User: The target is Endolysin.
Target sequence: MAVITPQQAGGKNVCAFLDMIAYSEGTDNGRQRTNDHGYDVLVGGGLFTGYADHPRKLVELPKLGIKSTAAGRYQLLSRYYDAYKKQLGLKDFSPLSQDLIAIQQIRERRALPLIQAGQFEQAVRQVRNIWASLPGAGYGQHEQKIANLLAAYRNAGGTVAA
Starting minibinder sequence: DGDISREEFQRIVDDLIAAYEKDPAGGPPPSASLQAALVRIFKKYRIGDEETYRRFLAALDLEPIDD

Backbone model:
């Protein structure tokens, strides 16, 4: 469950959409080990402690032959954390800061009004280039079924326009 | 059916590298799931040479596993 309030996020649908993204990315899905609703999850499933800064840990992903710094509930790279921290005037990598960054990414993809209006599938299409686990990204990897994402969104209190 | 073609993927790689090198601080950030997908496809199609691979990884904010 996202820590940002509906008032801070721009509505309960936005909070529910963040919960859906965390479900889709696997950080807050009832199966990932976490002490804090996925906010403390490193890429690869390990945990970090402390929110004073992005953990900046290069985690080895041997099957892919790469190292990545992705961390937190929405799996943000340290380089993009640095940019959003400056842009938004953030002081830390707290759960609230992570939520605010994700909302800014959603806004940049012109999805925030769609979410607020209950245009769920349309909003998913606008942000799937940020979170590739979302359906229809076209990269040939495992994608979540839209029905499962809609269920996660509705369970989190999201509403869908007719 | 959702498989991206080699030609479409080559264009994505070229665009990512070009955008990053023009403005390293700009553009929407990739997520971990997007990083993984793009690297897997890059290796599947064997795009370019080692220098292209390093430029591609830099554009994705990744490092290779090597010494």
């Amino acid at each position: 469950m996202a820590v940002i309030t509906p008032q801070q996020a721009g509505g309960k649908n936005v909070c529910a959409f963040l919960d859906m993204i965390a479900y889709s990315e696997g950080t807050d899905n009832g199966r990932q080990r976490t002490n804090d609703h996925g906010y403390d999850v490193l890429v690869g499933g390990g945990l970090f402690t402390g929110y004073a800064d992005h953990p900046r840990k290069l985690v080895e992903l041997p099957k892919l032959g790469i190292k990545s710094t992705a961390a937190g509930r929405y799996q943000l790279l340290s380089r993009y954390y640095d940019a959003y921290k400056k842009q938004l005037g953030l002081k830390d990598f707290s759960p609230l800061s992570q939520d605010l960054i994700a909302i800014q990414q959603i806004r940049e993809r012109r999805a925030l009004p769609l979410i607020q209006a209950g245009q769920f599938e349309q909003a998913v299409r606008q942000v799937r280039n940020i979170w590739a686990s979302l359906p229809g990204a076209g990269y040939g990897q495992h994608e979540q079924k839209i029905a499962n994402l809609l269920a996660a969104y509705r369970n989190a209190g999201g509403t869908v326009a007719a | 059916d959702g498989d991206i073609s080699r030609e479409e993927f080559q264009r994505i790689v070229d665009d990512l590298i070009a955008a990053y090198e023009k403005d390293p601080a700009g553009g929407p950030p990739p997520s971990a799931s997007l990083q993984a997908a793009l690297v897997r496809i890059f290796k599947k199609y064997r795009i370019g040479d080692e220098e292209t691979y390093r430029r591609f990884l830099a554009a994705l904010d990744l490092e290779p596993i090597d010494d």
The structures are modelled, and every verdict on binding here comes from computed interface scores, not from experiment. The first variant is Q35D. What does Q35 do in the starting design, and how does the edit fare?

Reply: Q35 sits in helix 2 of the binder, where it hydrogen-bonds to target S68 and rests against target L77. Q35D is predicted to impair binding, so the starting design remains the incumbent. The model gives no trustworthy placement for D35, so its new contacts can't be read. One inference is that aspartate, shorter than glutamine and negatively charged, is a poor substitute where one side chain serves both a polar and a nonpolar neighbor.

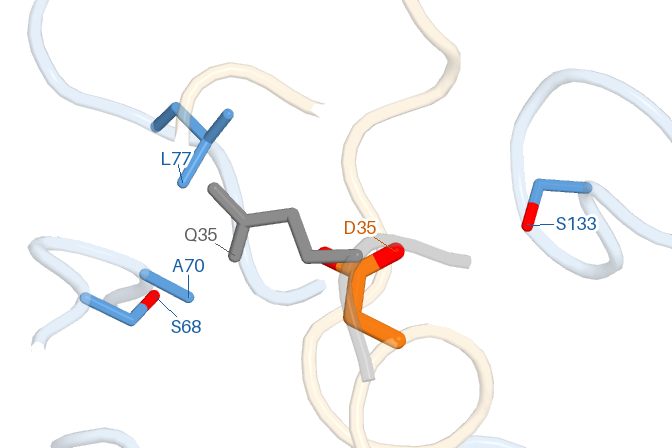
Q35D near target residues S68, A70, L77 and S133, with the old side chain in gray, the new one in orange and the target in blue. Here and below, any dashes link polar atoms that lie close in one sampled model; the description keeps to bonds found in a majority of the models.

User: Next is D3S+Y53S, tried on the same starting design. What do those two residues touch?

Reply: D3, in the loop at the start of the binder, has no lasting contact with the target. Y53, in helix 3, only grazes target L64, G65 and I66. The calculation scores this variant level with the incumbent, which stays as it was. Neither new serine holds a steady target contact. Elsewhere, binder Y20 gains a hydrogen bond to target R79, while binder L57 loses its packing on target I66. The likely reason for the tie is that the original side chains had little contact to lose.

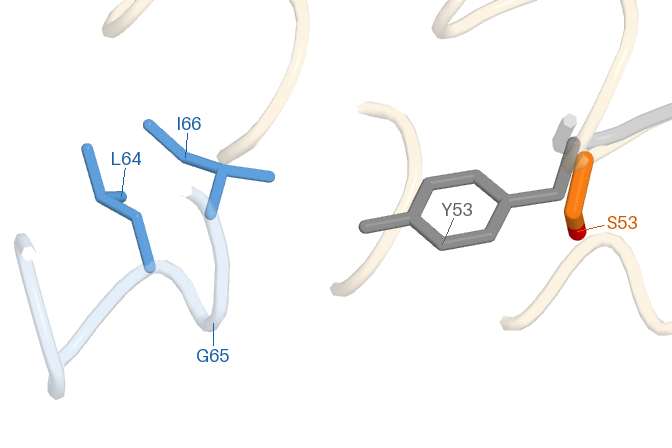
Y53S near target residues L64, G65 and I66.

User: Now A25L, in the loop between helices 1 and 2. Does the alanine do anything at the interface?

Reply: Nothing steady: A25 is too small to keep a lasting contact there. The variant is superior by the score, and A25L is carried forward into a new incumbent. L25 now lies against target R79 and Y80. Presumably the larger nonpolar side chain covers target surface that alanine leaves open.

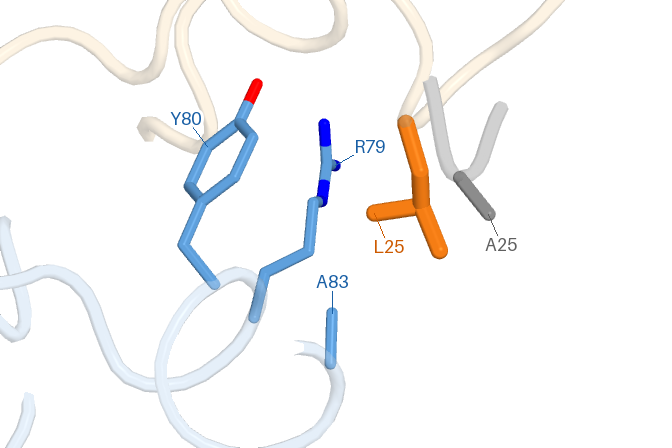
A25L near target residues R79, Y80 and A83.

User: With L25 in place, the next variant is S31N. One small polar residue replaces another, so what is at stake?

Reply: A good deal of contact. S31 lies in the loop just before helix 2. Its side chain hydrogen-bonds to target E25 and to the backbone of target I130, its own backbone pairs with that of I130, and it packs against target W131. The calculation disfavors S31N, and the incumbent is unchanged. N31 keeps both side-chain hydrogen bonds and the contact with W131, but the backbone pairing with I130 is gone. Asparagine is bulkier than serine, which may be enough to disturb a close fit.

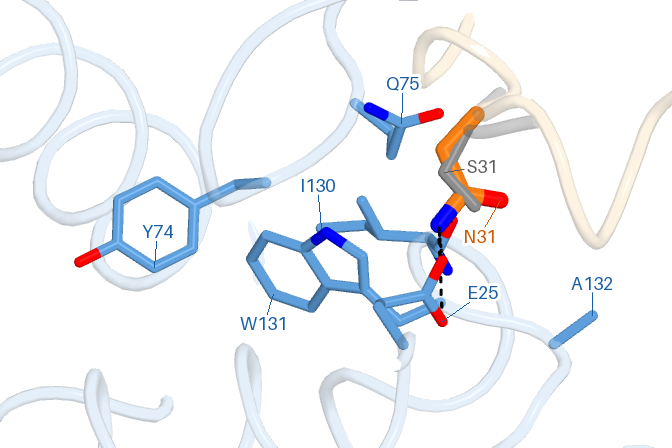
S31N near target residues E25, Y74, Q75, I130, W131 and A132.

User: Then P24V+L62E. Where do these two sit?

Reply: P24 is in the loop after helix 1 and makes only slight contact with target R79 and Y80. L62, in the loop after helix 3, packs against target I66 and S68. Predicted affinity is much lower for this variant, and the incumbent stands. Neither new residue has a placement that can be relied on. Putting a negative charge where leucine met nonpolar I66 is a plausible cause, but the edits came together, so the loss can't be assigned to either.

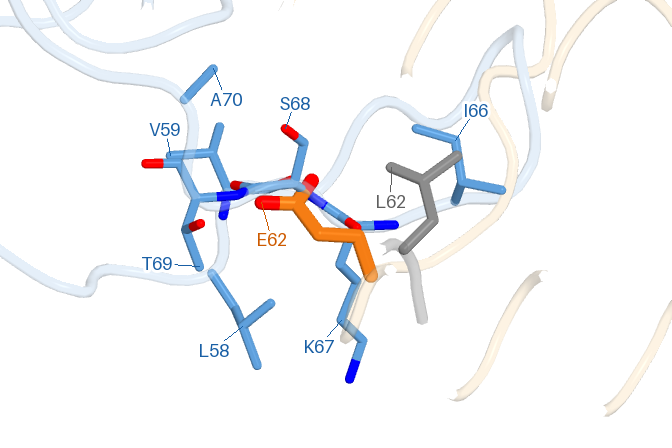
L62E laid onto the earlier design's pose, near target residues L58, V59, I66, K67, S68, T69 and A70.

User: Position 62 comes up again in Y53W+L62D. What does the incumbent have at these two sites?

Reply: The same as before: Y53 brushes target L64, G65 and I66, and L62 packs on target I66 and S68. This variant, too, is predicted to impair binding severely, and it is set aside. Again the model offers no dependable pose for either new side chain. Both variants that put an acid at position 62 fall a long way, which points to a need for a nonpolar residue there. That remains a suspicion, because each carried a second edit.

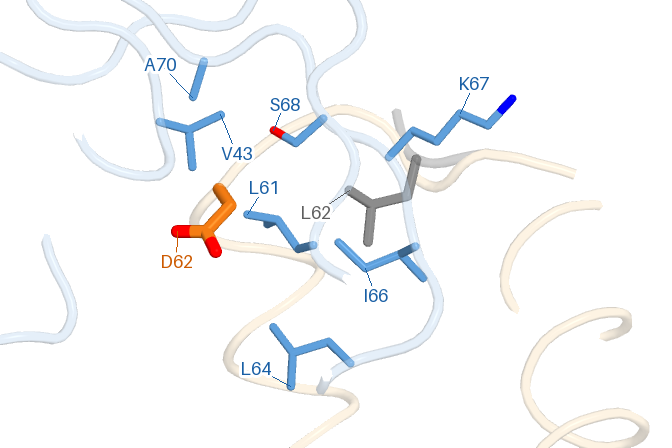
L62D laid onto the earlier design's pose, near target residues V43, L61, L64, I66, K67, S68 and A70.

User: What about P64V, close to the binder's C-terminal end?

Reply: P64 lies in the final loop, in light contact with target G65, I66 and K67. By the score, P64V is inferior to the incumbent, which is kept. V64 touches the same three residues just as lightly, so the contacts don't explain the drop. Proline restricts the backbone more than valine does, and losing that restraint is one possible reason.

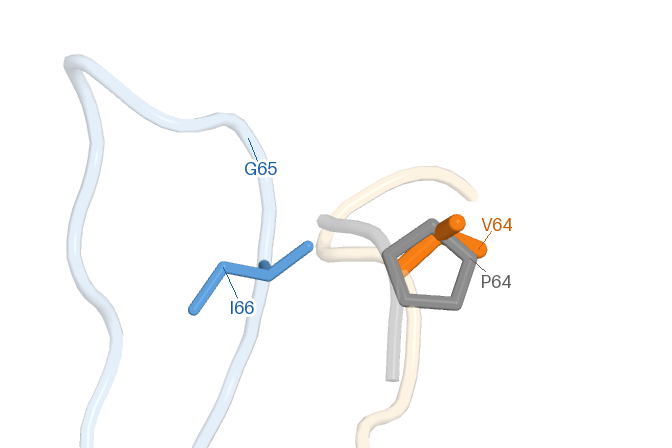
P64V near target residues G65 and I66.

User: Back to helix 2 for L34E. Which target residues does L34 meet?

Reply: L34 packs against target A132 and Y139. The edit is disfavored by the calculation, and L34 stays. E34 still touches A132 but no longer Y139. Further off, binder S31 loses its packing on target W131, and binder D61 loses its salt bridge with target R79. A charged side chain is probably a poor match for a spot lined by alanine and an aromatic ring.

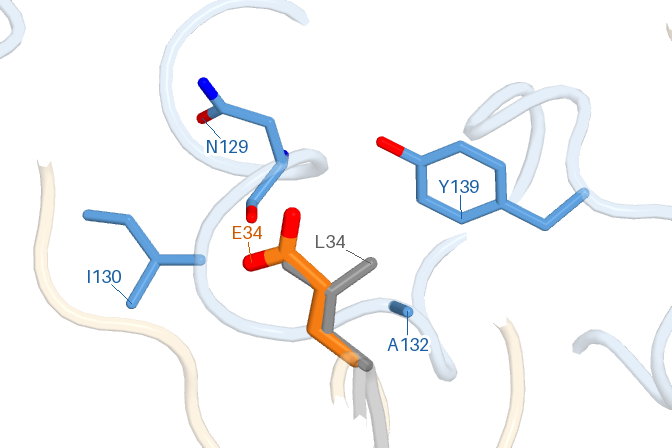
L34E near target residues N129, I130, A132 and Y139.

User: The same position is edited in L34M+I41L. What does I41 contribute beforehand?

Reply: I41, also in helix 2, packs on target Y139, as L34 does. Predicted affinity is higher for the pair, and both edits join A25L in the new incumbent. M34 reaches target N129 as well as A132 and Y139, while L41 keeps its contact with Y139. Binder I4 now packs on Y139 too, and the backbone of binder A59 hydrogen-bonds to target R79, though binder V39 loses its contact with target I66. Both new side chains remain nonpolar, which suits this patch, but the gain can't be divided between them.

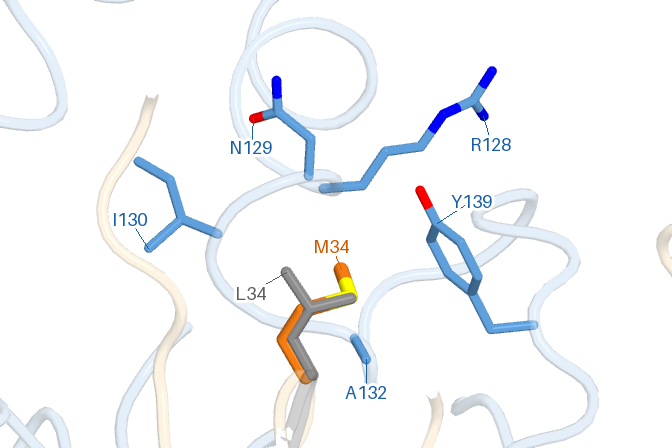
L34M near target residues R128, N129, I130, A132 and Y139.

User: I4 has just gained a contact, and I4Q now replaces it. What is there to lose?

Reply: I4, in the loop before helix 1, pairs backbone to backbone with target G138 and packs on G138 and Y139. Even so, I4Q comes out about even with the incumbent, which is retained. Q4 has no steady contact with the target at all. The contacts don't show why losing them costs so little; perhaps this edge of the interface adds little to the prediction.

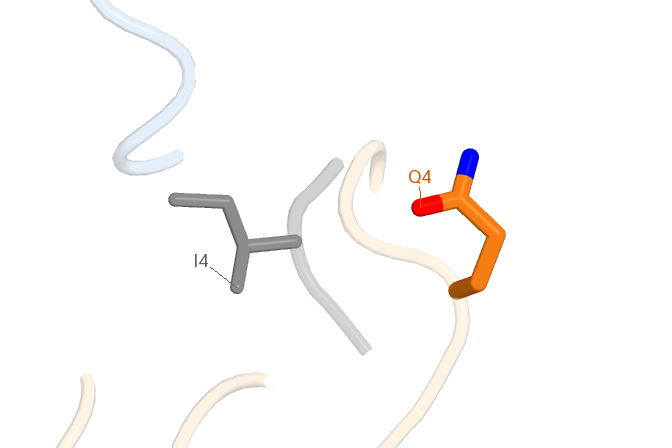
I4Q, with the old binder laid onto the new pose and no target residue close enough to be drawn.

User: Next, P30I, in the run of prolines before helix 2. What does P30 touch?

Reply: P30 packs on target L77 and Y80. P30I is predicted to improve binding and is carried forward, so the incumbent now holds A25L+L34M+I41L+P30I. I30 itself touches the target only lightly, at L77, Y80, N129 and I130. The clearer gains are nearby: the backbones of binder P28 and P29 hydrogen-bond to target Y80 and Q105, and binder S31 packs on target Q75. In exchange, the hydrogen bond from binder Y20 to target R79 and the packing of binder K43 on target L64 are lost. The benefit may therefore come more from how the loop settles than from the isoleucine side chain.

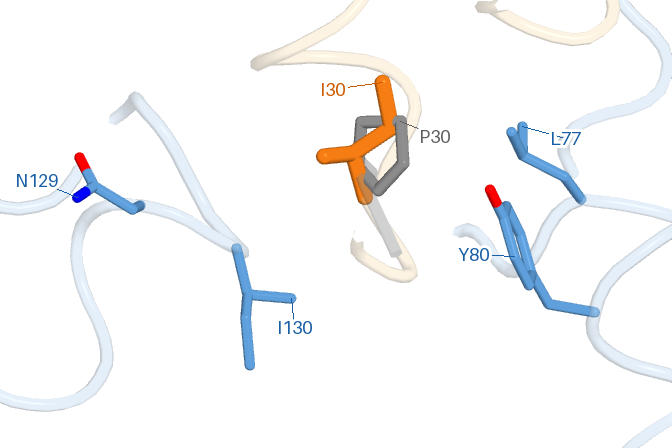
P30I near target residues L77, Y80, N129 and I130.

User: Y20N+A59L changes two residues that both meet target R79. How do they meet it?

Reply: Y20, in helix 1, packs on R79 with its side chain, whereas A59, in helix 3, hydrogen-bonds to it through its backbone. The variant is far inferior by the score, and the incumbent holds. N20 has no steady contact, while L59 keeps the backbone hydrogen bond. Other links to R79 go as well: the backbone hydrogen bond from binder A58 and the one from binder D61 to R79's backbone. Binder L25 also leaves target A83. Some new packing appears, from binder P29 on target Q105 and I130 and from binder V39 on target I66. Replacing a large aromatic with a small polar residue probably weakens the hold on R79, but A59L may share the blame.

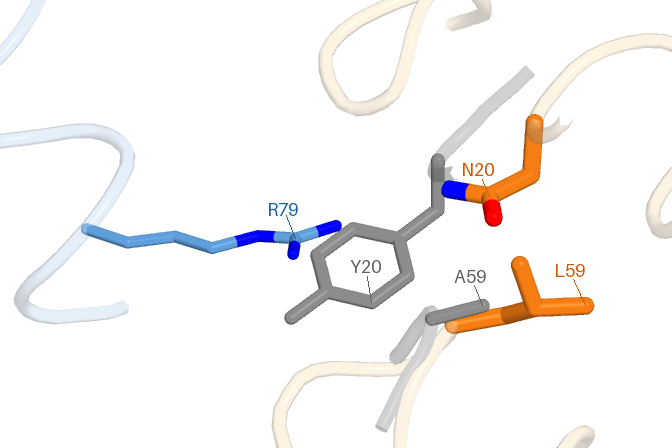
A59L and Y20N near target residue R79.

User: And P29L, which keeps a nonpolar residue in the loop?

Reply: P29 packs on target Y80 and Y84, and its backbone hydrogen-bonds to target Q105. The calculation disfavors the edit, so P29 is kept. L29 still packs on both tyrosines, but the hydrogen bond to Q105 is absent. Binder L25 loses its contact with target R79, while binder V39 gains one with target I66. Since the packing survives, the missing backbone hydrogen bond is the likelier source of the loss.

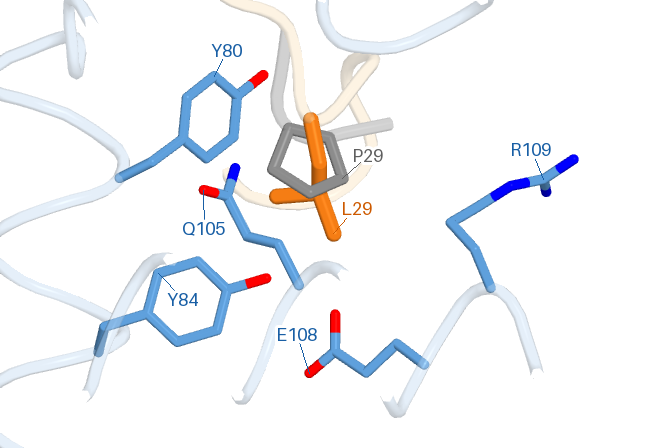
P29L near target residues Y80, Y84, Q105, E108 and R109.

User: S31E returns to the serine before helix 2. What does S31 hold on to in the current incumbent?

Reply: It packs on target Q75 and W131, pairs backbone to backbone with target I130, and hydrogen-bonds to I130's backbone through its side chain. S31E is predicted to impair binding by a wide margin, and the serine remains. E31 actually makes more contacts of its own: it packs on target Q75, L76, I130 and W131, hydrogen-bonds to Q105 and to the backbone of L76, and keeps the backbone pairing with I130. Its neighbors pay, however. Binder P29 loses its hydrogen bond to Q105, binder A32 its packing on target V43, and binder S33 its packing on target A132. Glutamate and asparagine are both larger than serine, so crowding could account for both losses at this position.

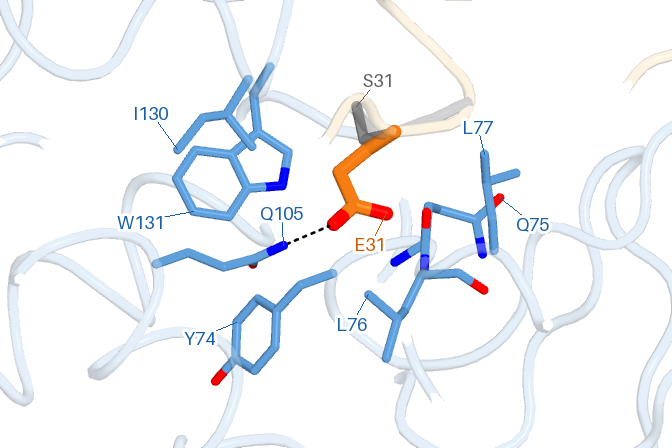
S31E near target residues Y74, Q75, L76, L77, Q105, I130 and W131.

User: Position 35 is also revisited, with Q35Y. Does the glutamine still play its original part?

Reply: Yes, it hydrogen-bonds to target S68 and packs on target L77. Predicted affinity falls sharply with tyrosine, and Q35 is kept. Y35 retains the hydrogen bond to S68 and packs on S68 and I66, but gives up L77. Binder V39 gains packing on I66 and binder D61 on L77, while binder I4 leaves target Y139 and binder L25 leaves target R79 and A83. Tyrosine is much bulkier than glutamine, and the site may not take it without shifting the binder.

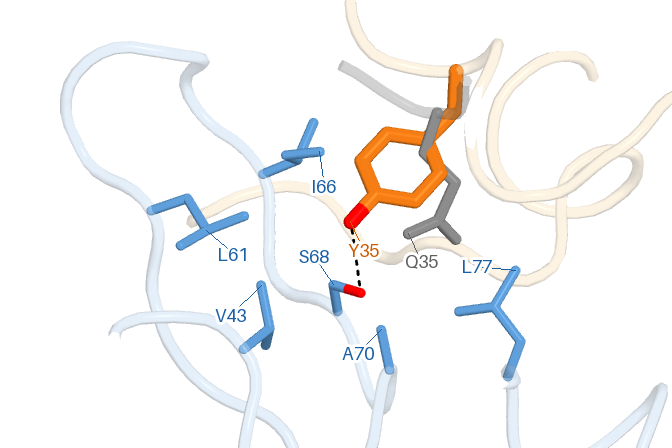
Q35Y near target residues V43, L61, I66, S68, A70 and L77.

User: D66N removes a charge near the C-terminus. Is D66 in contact with the target?

Reply: No, D66 has no steady contact. The variant is neither better nor worse than the incumbent to any meaningful degree, and D66 stays. N66 makes no steady contact either, so a flat result is what one would expect.

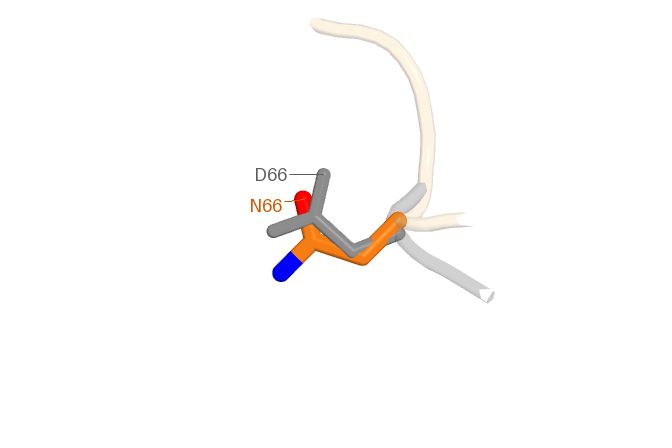
D66N, with no target residue close enough to be drawn.

User: P28E adds a charge instead, in the proline loop. What does P28 do?

Reply: Its backbone hydrogen-bonds to target Y80. The calculation puts P28E on a par with the incumbent, which is left alone. E28 keeps that hydrogen bond and adds a salt bridge with target R109, a natural match of opposite charges. Binder A37, however, loses its packing on target Y139, which may offset the gain.

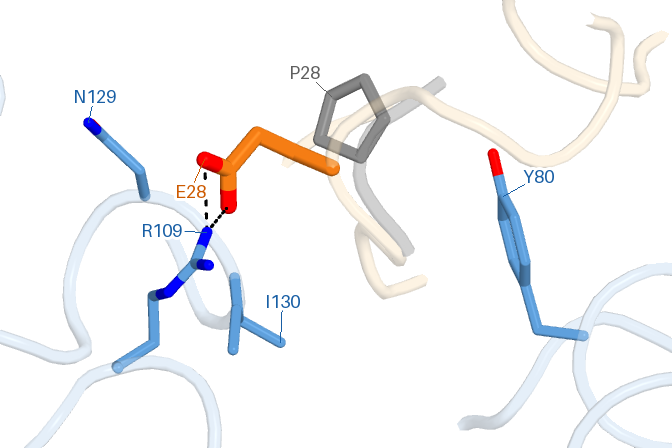
P28E near target residues Y80, R109, N129 and I130.

User: Which design stands at the end?

Reply: The overall best is the one carrying A25L+L34M+I41L+P30I, and it is predicted to bind far better than the starting design.
Final sequence: DGDISREEFQRIVDDLIAAYEKDPLGGPPISASMQAALVRLFKKYRIGDEETYRRFLAALDLEPIDD

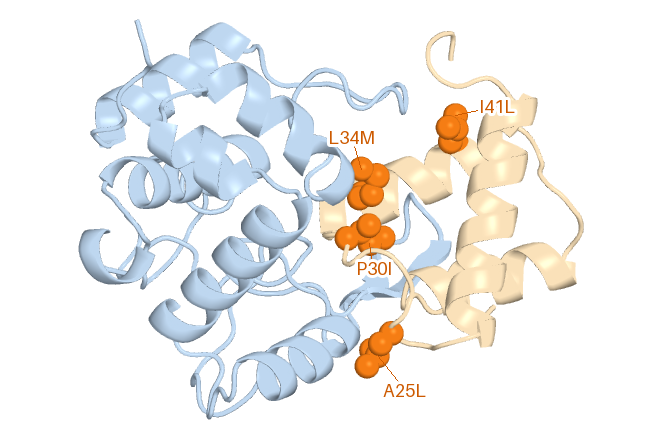
The whole final complex, with the target in pale blue, the binder in pale orange and the side chains that differ from the start as orange spheres.

User: So what does this target want from a binder?

Reply: The predictions favor a nonpolar face on helix 2, with M34, L38 and L41 against target Y139. Glutamate at 34 is disfavored. L62 and I65 cover target I66, and acids at 62 look risky, though they were only tried beside other edits. L25 shows the value of a larger nonpolar side chain near target R79 and A83.

Polar positions call for a precise fit. Q35 serves both S68 and L77 of the target, and neither a shorter acid nor a bulky aromatic replaces it well. S31 seems to need to stay small beside target I130 and W131. S33 and D61, which hydrogen-bond to target E25 and to the backbone of target R79, were never edited, so their importance is only inferred. Y20 probably matters for R79 as well, though its one test included A59L.

In the loops, the predictions favor keeping P29 and P64, while P30 gives way profitably to isoleucine. Positions 4, 28 and 66 tolerate the edits tried, and so do 3 and 53 when both become serine. The main things to avoid are charge on the nonpolar patches and extra bulk at 31 or 35. More contacts at one residue don't guarantee a better prediction, as S31E shows.